# Tuning an antibody Fv against thioredoxin

Target, thioredoxin: METQIEHLNVKSIIENNGNVLLDFYAEWCGPCQKLLPTIHKLTDELKDDVLIQKVDVDDYQELAAKYSIRNIPTLIFFKNGKPVDRHTGLITERNLRDKINRLA

Starting Fv, numbered sequentially along each chain: VH: QVQLVESGGGVVQPGGSLRLSCAASGFTSSNNVMHWVRQVPGKGLEWVAIISYNGLIKYYADSVQGRFTISRDNSKKTLFLRMNSLRAEDTAVYYCAKDEGKRLGYAYWGQGTLVTVSS VL: DIQMTQSPSTLSASVGDRVTITCRASQGIKTAVAWYQQKPGKAPKLLIYKASNLQSGVPSRFSGSGSGTEFTLTITSLQPEDFATYYCQQTYDGFTFGQGTKVEIK

Here is the predicted structure of the unmutated complex.
């Protein structure tokens, strides 16, 4: 990498927060764009319950490889540093809330 | 200087197979999202396929889904398109192109390789 | 799939003319549009990205505008080297090209 870019420290995020949701996406992904309003809404509403972190697969290619991201959007749910659930594709707000509530 | 060079085009019968290659030089190719784009001579451009930098995320145009496979070998800085069950409508010049990310477009293209599907 | 419709399909113009090419998306795509120039026997050349940003090395007589569903490419003083075919491409959901606009000498 020839240009210095500030990188997201996902390991620190996952380890230092109890409940974490990683949202793997790309700007060119239509389903990702459709999911975005839901992600923004829940990020605001559930900020005390879960840390929701978007991960651009074009920027974080090694991280996407680590979690074997083959399709986007992909949501990976972490509890106390460990992955506990995974969802690929669109998801309704209701189902996303249910998955987040199970982290409690 | 970034260069992309396609190879592997030729004449093939309907139902046949070909593998195209795109050799990349002059950049860290392992960090690039790559595409195949084709053009029937005298006609417009048609996007064919995308592959992520690590080779795991792949998407195809509906017209080629199930018949074409995009892949890459980052150690050799080479992009591939394996084309099976070829049809007359697959006749085109095939370009590889480098996606600059963040909707910055395709700044680098190869000069293309011609695939002709005819009896 | 998002369809991109260019107009006109062919345009006749003289050196010095102002030329405008329009591209319409079948649904809203924000500013996720690129414009390319292609001369016969050559690969396409990127002119504009994100609807309005000029690619490095492209003359300032080229400009792009639009958002949502309507996009334009403008050449403010056509030069002899600008006679070519122009394509828009959406990159919002997929990577669909318009069918092209051929700019010919009048």
């Amino acid at each position: 990498m020839e240009t210095q870019i500030e990188h997201l420290n996902v390991k620190s995020i996952i380890e230092n927060n109890g409940n974490v949701l990683l949202d793997f996406y790309a700007e060119w992904c239509g389903p990702c764009q459709k999911l975005l309003p839901t992600i923004h809404k829940l990020t605001d509403e559930l900020k005390d319950d879960v840390l929701i972190q978007k991960v651009d697969v074009d920027d974080y290619q090694e991280l996407a490889a680590k979690y074997s991201i083959r399709n986007i959007p992909t949501l990976i749910f972490f509890k106390n540093g460990k992955p506990v659930d995974r969802h690929t594709g669109l998801i309704t707000e209701r189902n996303l809330r249910d998955k987040i509530n199970r982290l409690a | 200087q970034v260069q992309l060079v396609e190879s592997g085009g030729g004449v093939v019968q309907p139902g046949g197979s070909l593998r195209l290659s795109c050799a990349a030089s002059g950049f860290t190719s392992s960090n690039n999202v790559m595409h195949w784009v084709r053009q029937v001579p005298g006609k417009g451009l048609e996007w064919v396929a995308i592959i992520s930098y690590n080779g795991l995320i792949k998407y195809y145009a509906d017209s080629v889904q199930g018949r074409f496979t995009i892949s890459r070998d980052n150690s050799k800085k080479t992009l591939f398109l394996r084309m099976n069950s070829l049809r007359a409508e697959d006749t085109a010049v095939y370009y590889c192109a480098k996606d600059e990310g963040k909707r910055l477009g395709y700044a680098y293209w190869g000069q293309g390789t011609l695939v002709t599907v005819s009896s | 799939d998002i369809q991109m419709t260019q107009s006109p399909s062919t345009l006749s113009a003289s050196v010095g003319d102002r030329v405008t090419i329009t591209c319409r998306a079948s649904q809203g795509i924000k500013t996720a549009v690129a414009w390319y120039q292609q001369k016969p026997g050559k690969a396409p050349k990127l002119l504009i990205y994100k609807a309005s940003n000029l690619q490095s090395g492209v003359p300032s007589r080229f400009s792009g505008s639009g958002s949502g569903t309507e996009f334009t490419l403008t050449i403010t003083s056509l030069q002899p080297e600008d006679f070519a075919t122009y394509y828009c491409q959406q990159t919002y959901d997929g990577f669909t090209f318009g069918q092209g606009t051929k700019v010919e000498i009048k």

Nothing here is measured: every structure and outcome is a computed prediction.

## Heavy-chain L56I, I57L and R103S

This mutant ranks far worse than the starting design, our first reference. In that design, CDR-H2 Leu56 rests against target Ala65 and Arg70, and its neighbour Ile57 against target Val57, Ile69 and Arg70. CDR-H3 Arg103 hydrogen-bonds to the target's Glu27 backbone. The mutant cannot be placed reliably, so the cost of rebranching two aliphatic side chains can't be separated from that of removing the arginine.

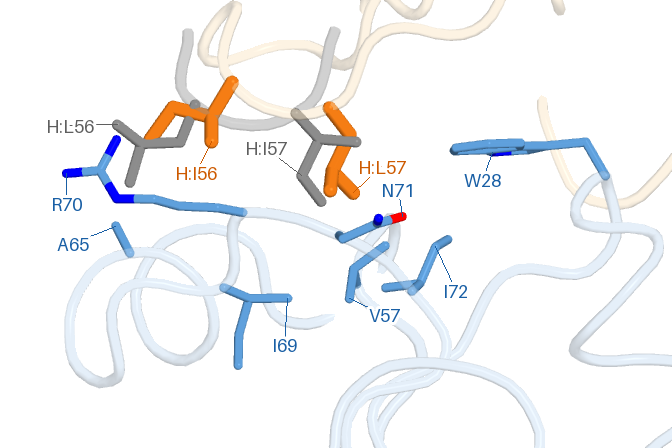
Heavy-chain L56I and I57L (old side chains gray, new orange) beside target Val57, Ala65, Ile69 and Arg70 (blue). Only one of the repeated predictions is pictured each time, with dashes for its possible hydrogen bonds; the discussion ignores those that don't recur across predictions.

## Heavy-chain K102D and R103S

The modelled interaction gets much weaker. CDR-H3 Lys102 forms salt bridges with target Asp56 and Asp59, so an aspartate there would plausibly be repelled. No trustworthy pose confirms this, and the hydrogen-bonding heavy-chain Arg103 is removed as well.

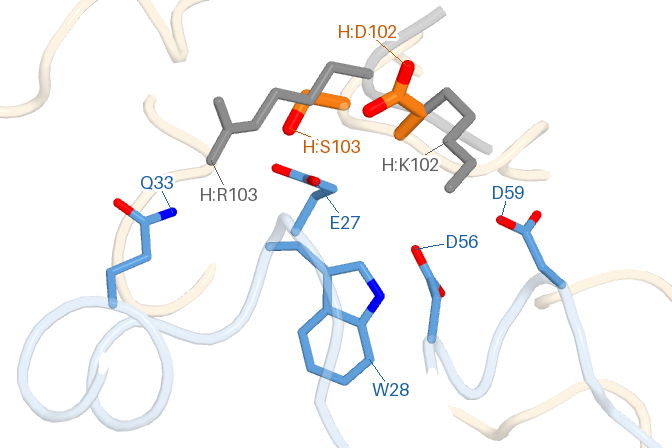
Heavy-chain K102D and R103S with target Glu27, Asp56 and Asp59.

## Heavy-chain R103I and L104I, light-chain G94L

These changes are predicted to boost binding, and the mutant becomes the reference. CDR-L3 Gly94 only grazes target Trp28, whereas leucine lies against it and adds a hydrogen bond between the backbones. Covering a large aromatic residue with a nonpolar side chain is a likely benefit, though it isn't tested alone.

In CDR-H3, Ile104 gains contact with target Glu27, while Ile103 gives up the arginine's backbone bond, which therefore seems dispensable here. Light-chain Lys30 also picks up a hydrogen bond to target Gln33.

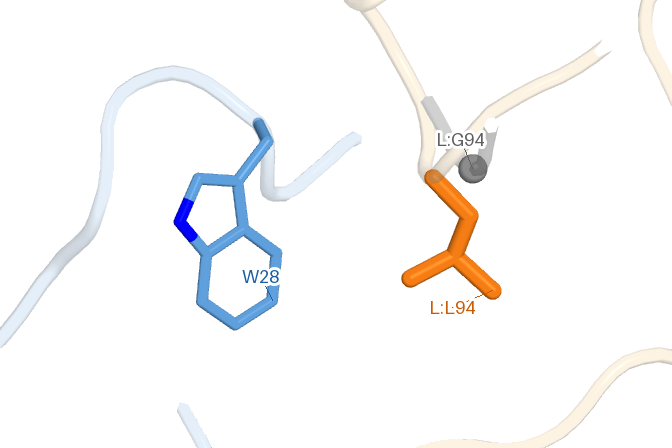
Light-chain G94L next to target Trp28.

## Light-chain K30T, D93H and F95R

The mutant comes out far behind in the prediction. CDR-L1 Thr30 loses the bond to target Gln33. In CDR-L3, His93 trades a hydrogen bond to the target's Gly30 backbone for contact with target Pro31, and Arg95 hardly reaches target Trp28, which phenylalanine packs against. Losing that aromatic pairing probably hurts, but the whole pose shifts, so blame is hard to assign.

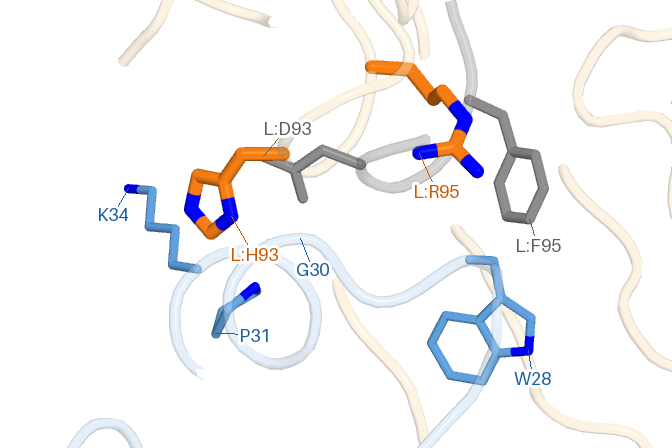
Light-chain D93H and F95R with target Trp28, Gly30 and Pro31.

## Heavy-chain N31L and Y59D, light-chain K50R

This set is predicted to diminish binding sharply. Heavy-chain Tyr59 sits against target Trp28 and Ile72 and hydrogen-bonds to the latter's backbone; the short aspartate does none of that. Heavy-chain Leu31 loses a hydrogen bond with target Gln61, and light-chain Lys30 lets go of target Gln33. A new salt bridge from CDR-L2 Arg50 to target Glu27 doesn't compensate.

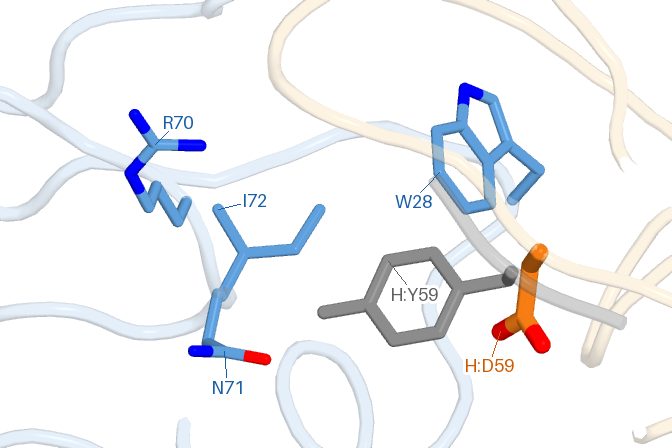
Heavy-chain Y59D with target Trp28, Asn71 and Ile72.

## Heavy-chain N54D, light-chain F95W

The pair ranks much worse. In the reference, heavy-chain Asn54 touches target Ala65 and bonds to the target's Gln61 backbone. Aspartate lacks the amide's hydrogen-bond donor, and a light-chain tryptophan may be too bulky beside target Trp28. Both explanations are guesses, since the pose is uncertain.

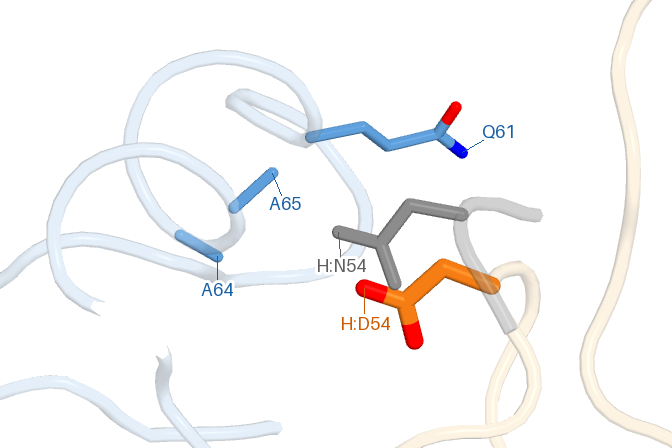
Heavy-chain N54D near target Gln61 and Ala65.

## Heavy-chain L56I, K58R and I104E

Here the modelled interaction gets far weaker. In CDR-H2, Ile56 keeps leucine's partners and Arg58 loses only a glancing contact with target Arg70. CDR-H3 Glu104 abandons the packing against target Glu27, and repulsion between the two carboxylates is a reasonable suspect. Heavy-chain Ile103 now reaches target Trp28 without rescuing the mutant.

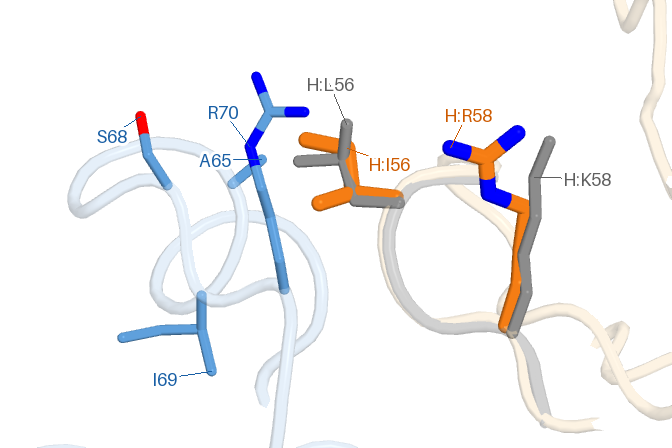
Heavy-chain L56I and K58R with target Ala65 and Arg70.

## Heavy-chain N54K and I57P, light-chain D93S

This combination falls far behind in the prediction. Heavy-chain Lys54 gains a salt bridge to target Glu62, but Pro57 next along the loop retains little of isoleucine's packing on target Val57, Ile69 and Arg70. Heavy-chain Leu56 also leaves target Ala65, suggesting that proline distorts CDR-H2. Light-chain Ser93 drops the bond to target Gly30.

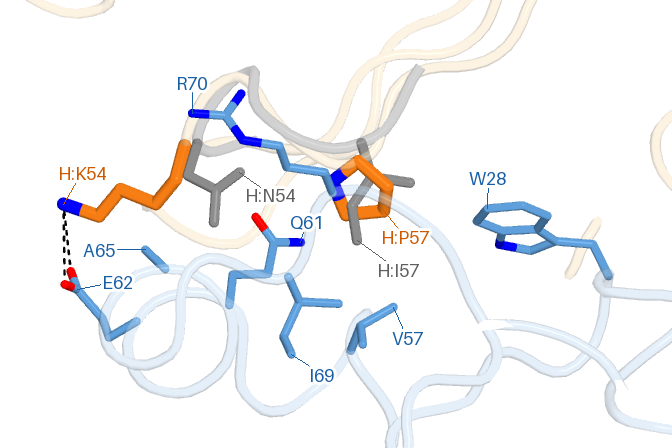
Heavy-chain N54K and I57P with target Val57, Glu62, Ile69 and Arg70.

## Heavy-chain Y53F, light-chain K50R and Y92N

The mutant ranks worse. Heavy-chain Phe53 stays on target Gln61 and adds a backbone hydrogen bond, while light-chain Arg50 again pairs with target Glu27. Light-chain Asn92 gains a backbone bond to target Gly30 but loses tyrosine's packing against target Gln33. That loss may matter, though the contacts don't clearly explain the result.

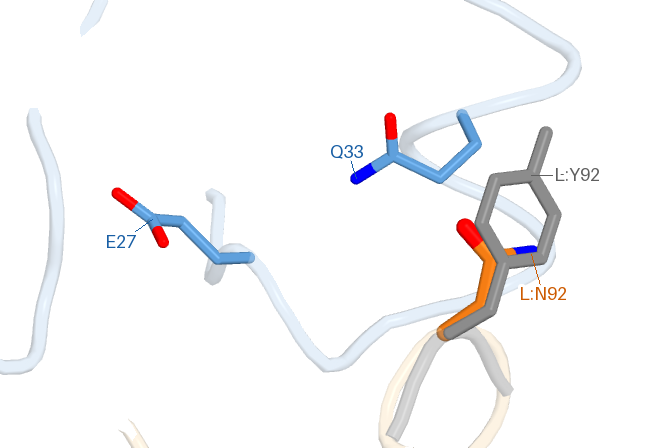
Light-chain Y92N with target Glu27 and Gln33.

## Heavy-chain I50L, light-chain L94V

These conservative changes are predicted to diminish binding. Heavy-chain Leu50 still contacts target Trp28. Light-chain Val94 keeps its backbone bond to that tryptophan but no longer packs against it, which suggests that leucine's extra reach is useful.

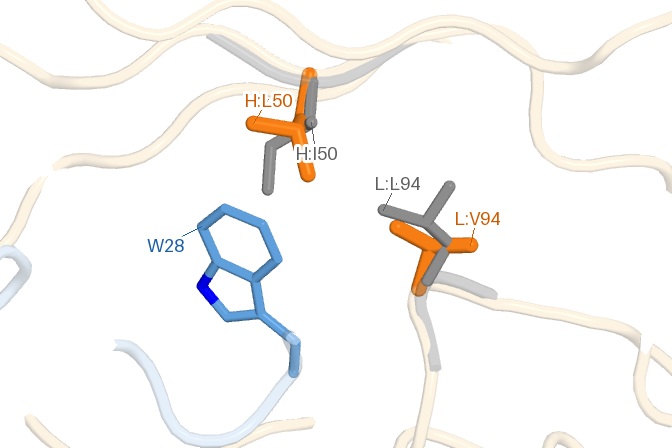
Heavy-chain I50L and light-chain L94V around target Trp28.

## Heavy-chain I50W and L56F, light-chain D93N

The modelled interaction becomes much weaker. Yet heavy-chain Trp50 still meets target Trp28, and light-chain Asn93 preserves the contacts with target Gly30. The visible loss is at heavy-chain Phe56, which keeps target Ala65 but leaves Arg70. The larger rings may fit poorly, but the contacts say little about why the drop is so large.

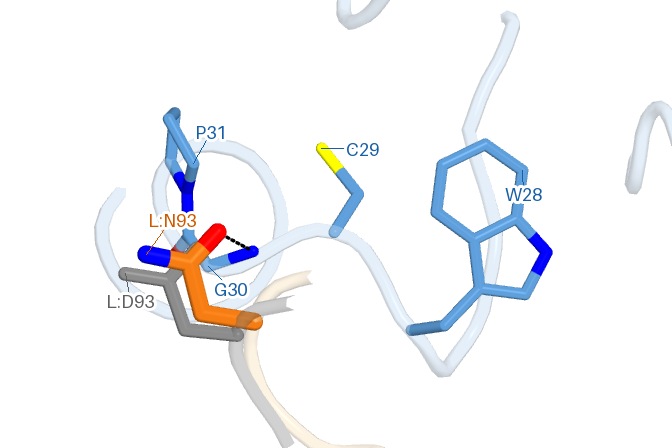
Light-chain D93N beside target Trp28, Cys29, Gly30 and Pro31.

## Heavy-chain S30D, N54T and K102R

This mutant comes out ahead in the prediction and takes over as the reference. In the outgoing reference, CDR-H3 Lys102 merely rests against target Asp59; arginine makes a salt bridge with it, perhaps helped by its longer reach. CDR-H2 Thr54 exchanges the bond to target Gln61 for packing and stays on target Ala65. CDR-H1 position 30 makes no lasting contact either way. Which change helps most is unresolved.

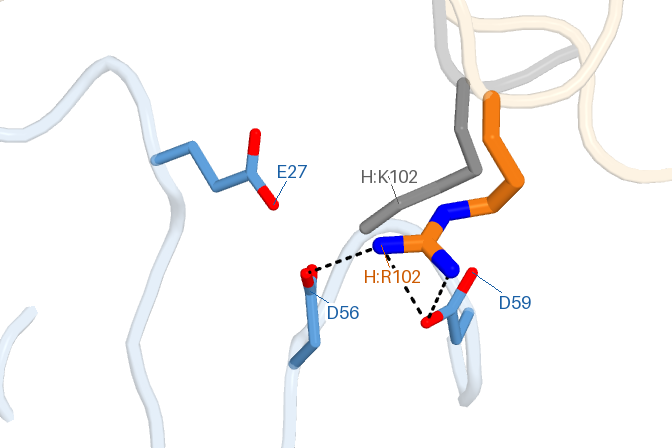
Heavy-chain K102R with target Glu27, Asp56 and Asp59.

## Heavy-chain N31L and Y53D, light-chain K30I

The trio ranks worse. Heavy-chain Asp53 keeps tyrosine's contacts with target Gln61 but brings negative charge to an acidic area, a possible penalty. Heavy-chain Leu31 loses faint contacts with target Asp58 and Gln61, and light-chain Ile30 has no polar group to bond with target Gln33. A new bond from heavy-chain Asn32 to target Gln61 isn't enough.

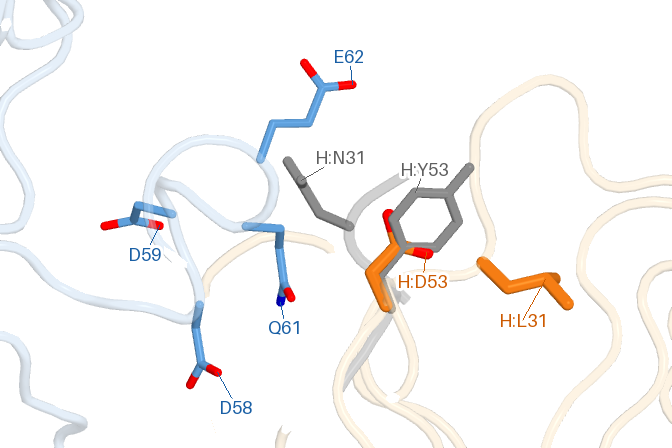
Heavy-chain N31L and Y53D with target Asp58, Asp59, Gln61 and Glu62.

## Heavy-chain V33N and D99F

The modelled interaction gets stronger, making this the new reference. CDR-H1 Val33 only brushes target Asp58 and Gln61, whereas asparagine hydrogen-bonds to both, as suits an amide facing polar groups. CDR-H3 position 99 has no persistent target contact before or after, although the phenylalanine could contribute indirectly.

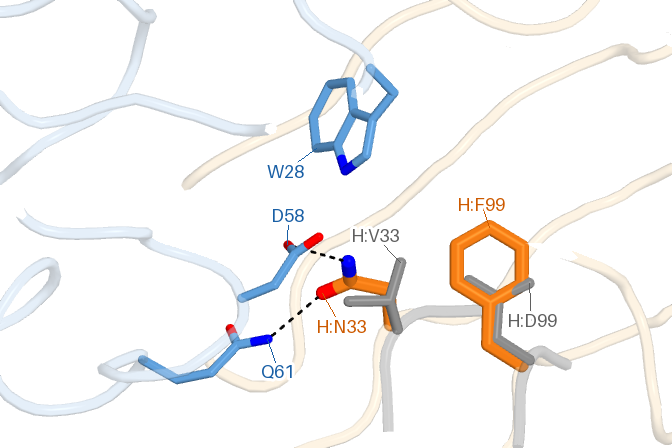
Heavy-chain V33N and D99F with target Trp28, Asp58 and Gln61.

## Heavy-chain S52R and R102F, light-chain Y92M

These changes are predicted to diminish binding greatly. In the reference, light-chain Tyr92 lies against target Gln33 and shares a backbone bond with target Gly30. Heavy-chain Ser52 just skims target Gln61, and heavy-chain Arg102 now only skims target Asp59. Replacing the small serine with arginine may crowd the interface, but there is no dependable pose to check.

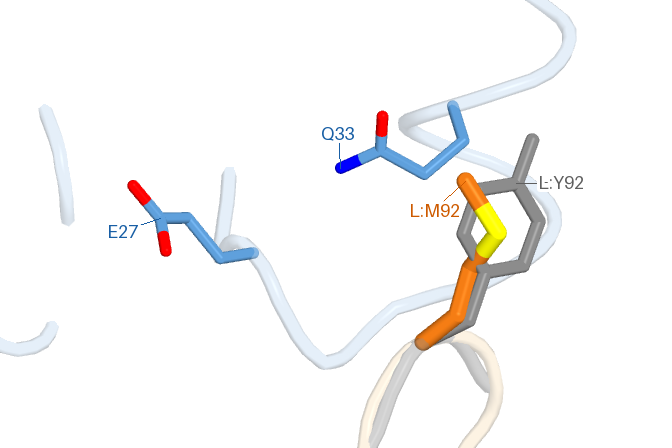
Light-chain Y92M with target Glu27 and Gln33.

## Heavy-chain T54I and R102F

The pair comes out behind in the prediction. Heavy-chain Ile54 keeps target Ala65 and adds contact with Gln61, while heavy-chain Phe102 loses touch with target Asp59. Removing a positive charge near an acidic patch may be the cost, though neither change is isolated.

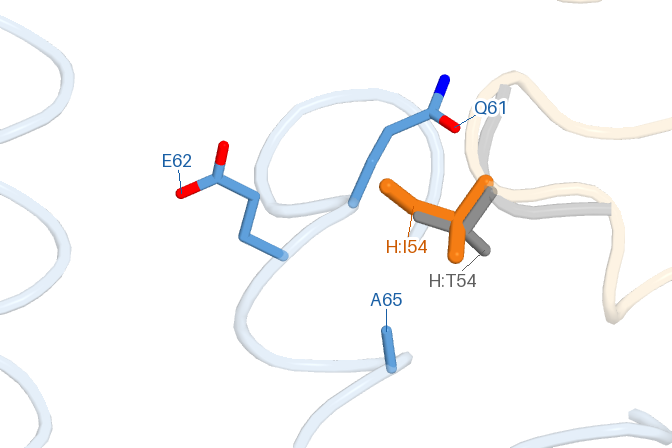
Heavy-chain T54I with target Gln61, Glu62 and Ala65.

## The final design and what thioredoxin favors

The best design is the V33N and D99F mutant, which ranks far better than the start and has a confidently predicted interface. It carries heavy-chain S30D, V33N, N54T, D99F, K102R, R103I and L104I, plus light-chain G94L.

Final sequence: VH: QVQLVESGGGVVQPGGSLRLSCAASGFTSDNNNMHWVRQVPGKGLEWVAIISYTGLIKYYADSVQGRFTISRDNSKKTLFLRMNSLRAEDTAVYYCAKFEGRIIGYAYWGQGTLVTVSS VL: DIQMTQSPSTLSASVGDRVTITCRASQGIKTAVAWYQQKPGKAPKLLIYKASNLQSGVPSRFSGSGSGTEFTLTITSLQPEDFATYYCQQTYDLFTFGQGTKVEIK

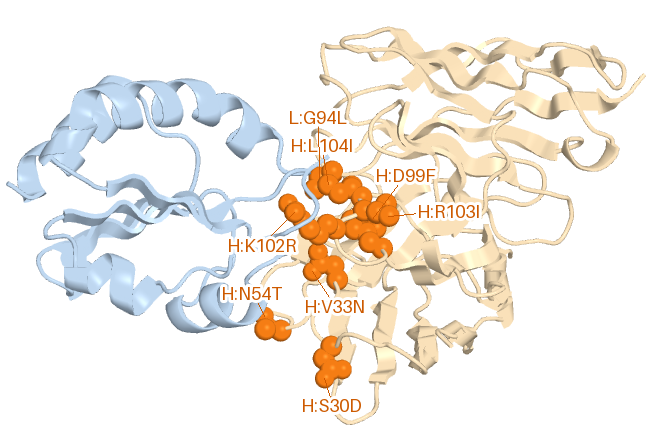
The whole final complex, with thioredoxin pale blue, the Fv pale orange and side chains that differ from the start as orange spheres.

The predictions favor surrounding target Trp28 with aliphatic and aromatic side chains: heavy-chain Ile50 and Tyr59, and light-chain Leu94 and Phe95. Heavy-chain Leu56 and Ile57 extend that packing to target Val57, Ala65, Ile69 and Arg70, and heavy-chain Ile104 covers target Glu27.

Polar contacts complete the site. Around target Asp58, Gln61 and Ala65, the favored heavy-chain residues are a hydrogen-bonding Asn33, an aromatic Tyr53 and a small Thr54. Light-chain Lys30, Tyr92 and Asp93 hold target Gly30 and Gln33, and a positive residue at heavy-chain 102 appears to suit target Asp59.

Although every mutant combines changes, the predictions argue against acids facing the target's acidic residues, proline or bulky rings at the aliphatic CDR-H2 positions, and shorter or charged replacements in the cluster around target Trp28. Nor do they favor giving up established packing for an extra salt bridge.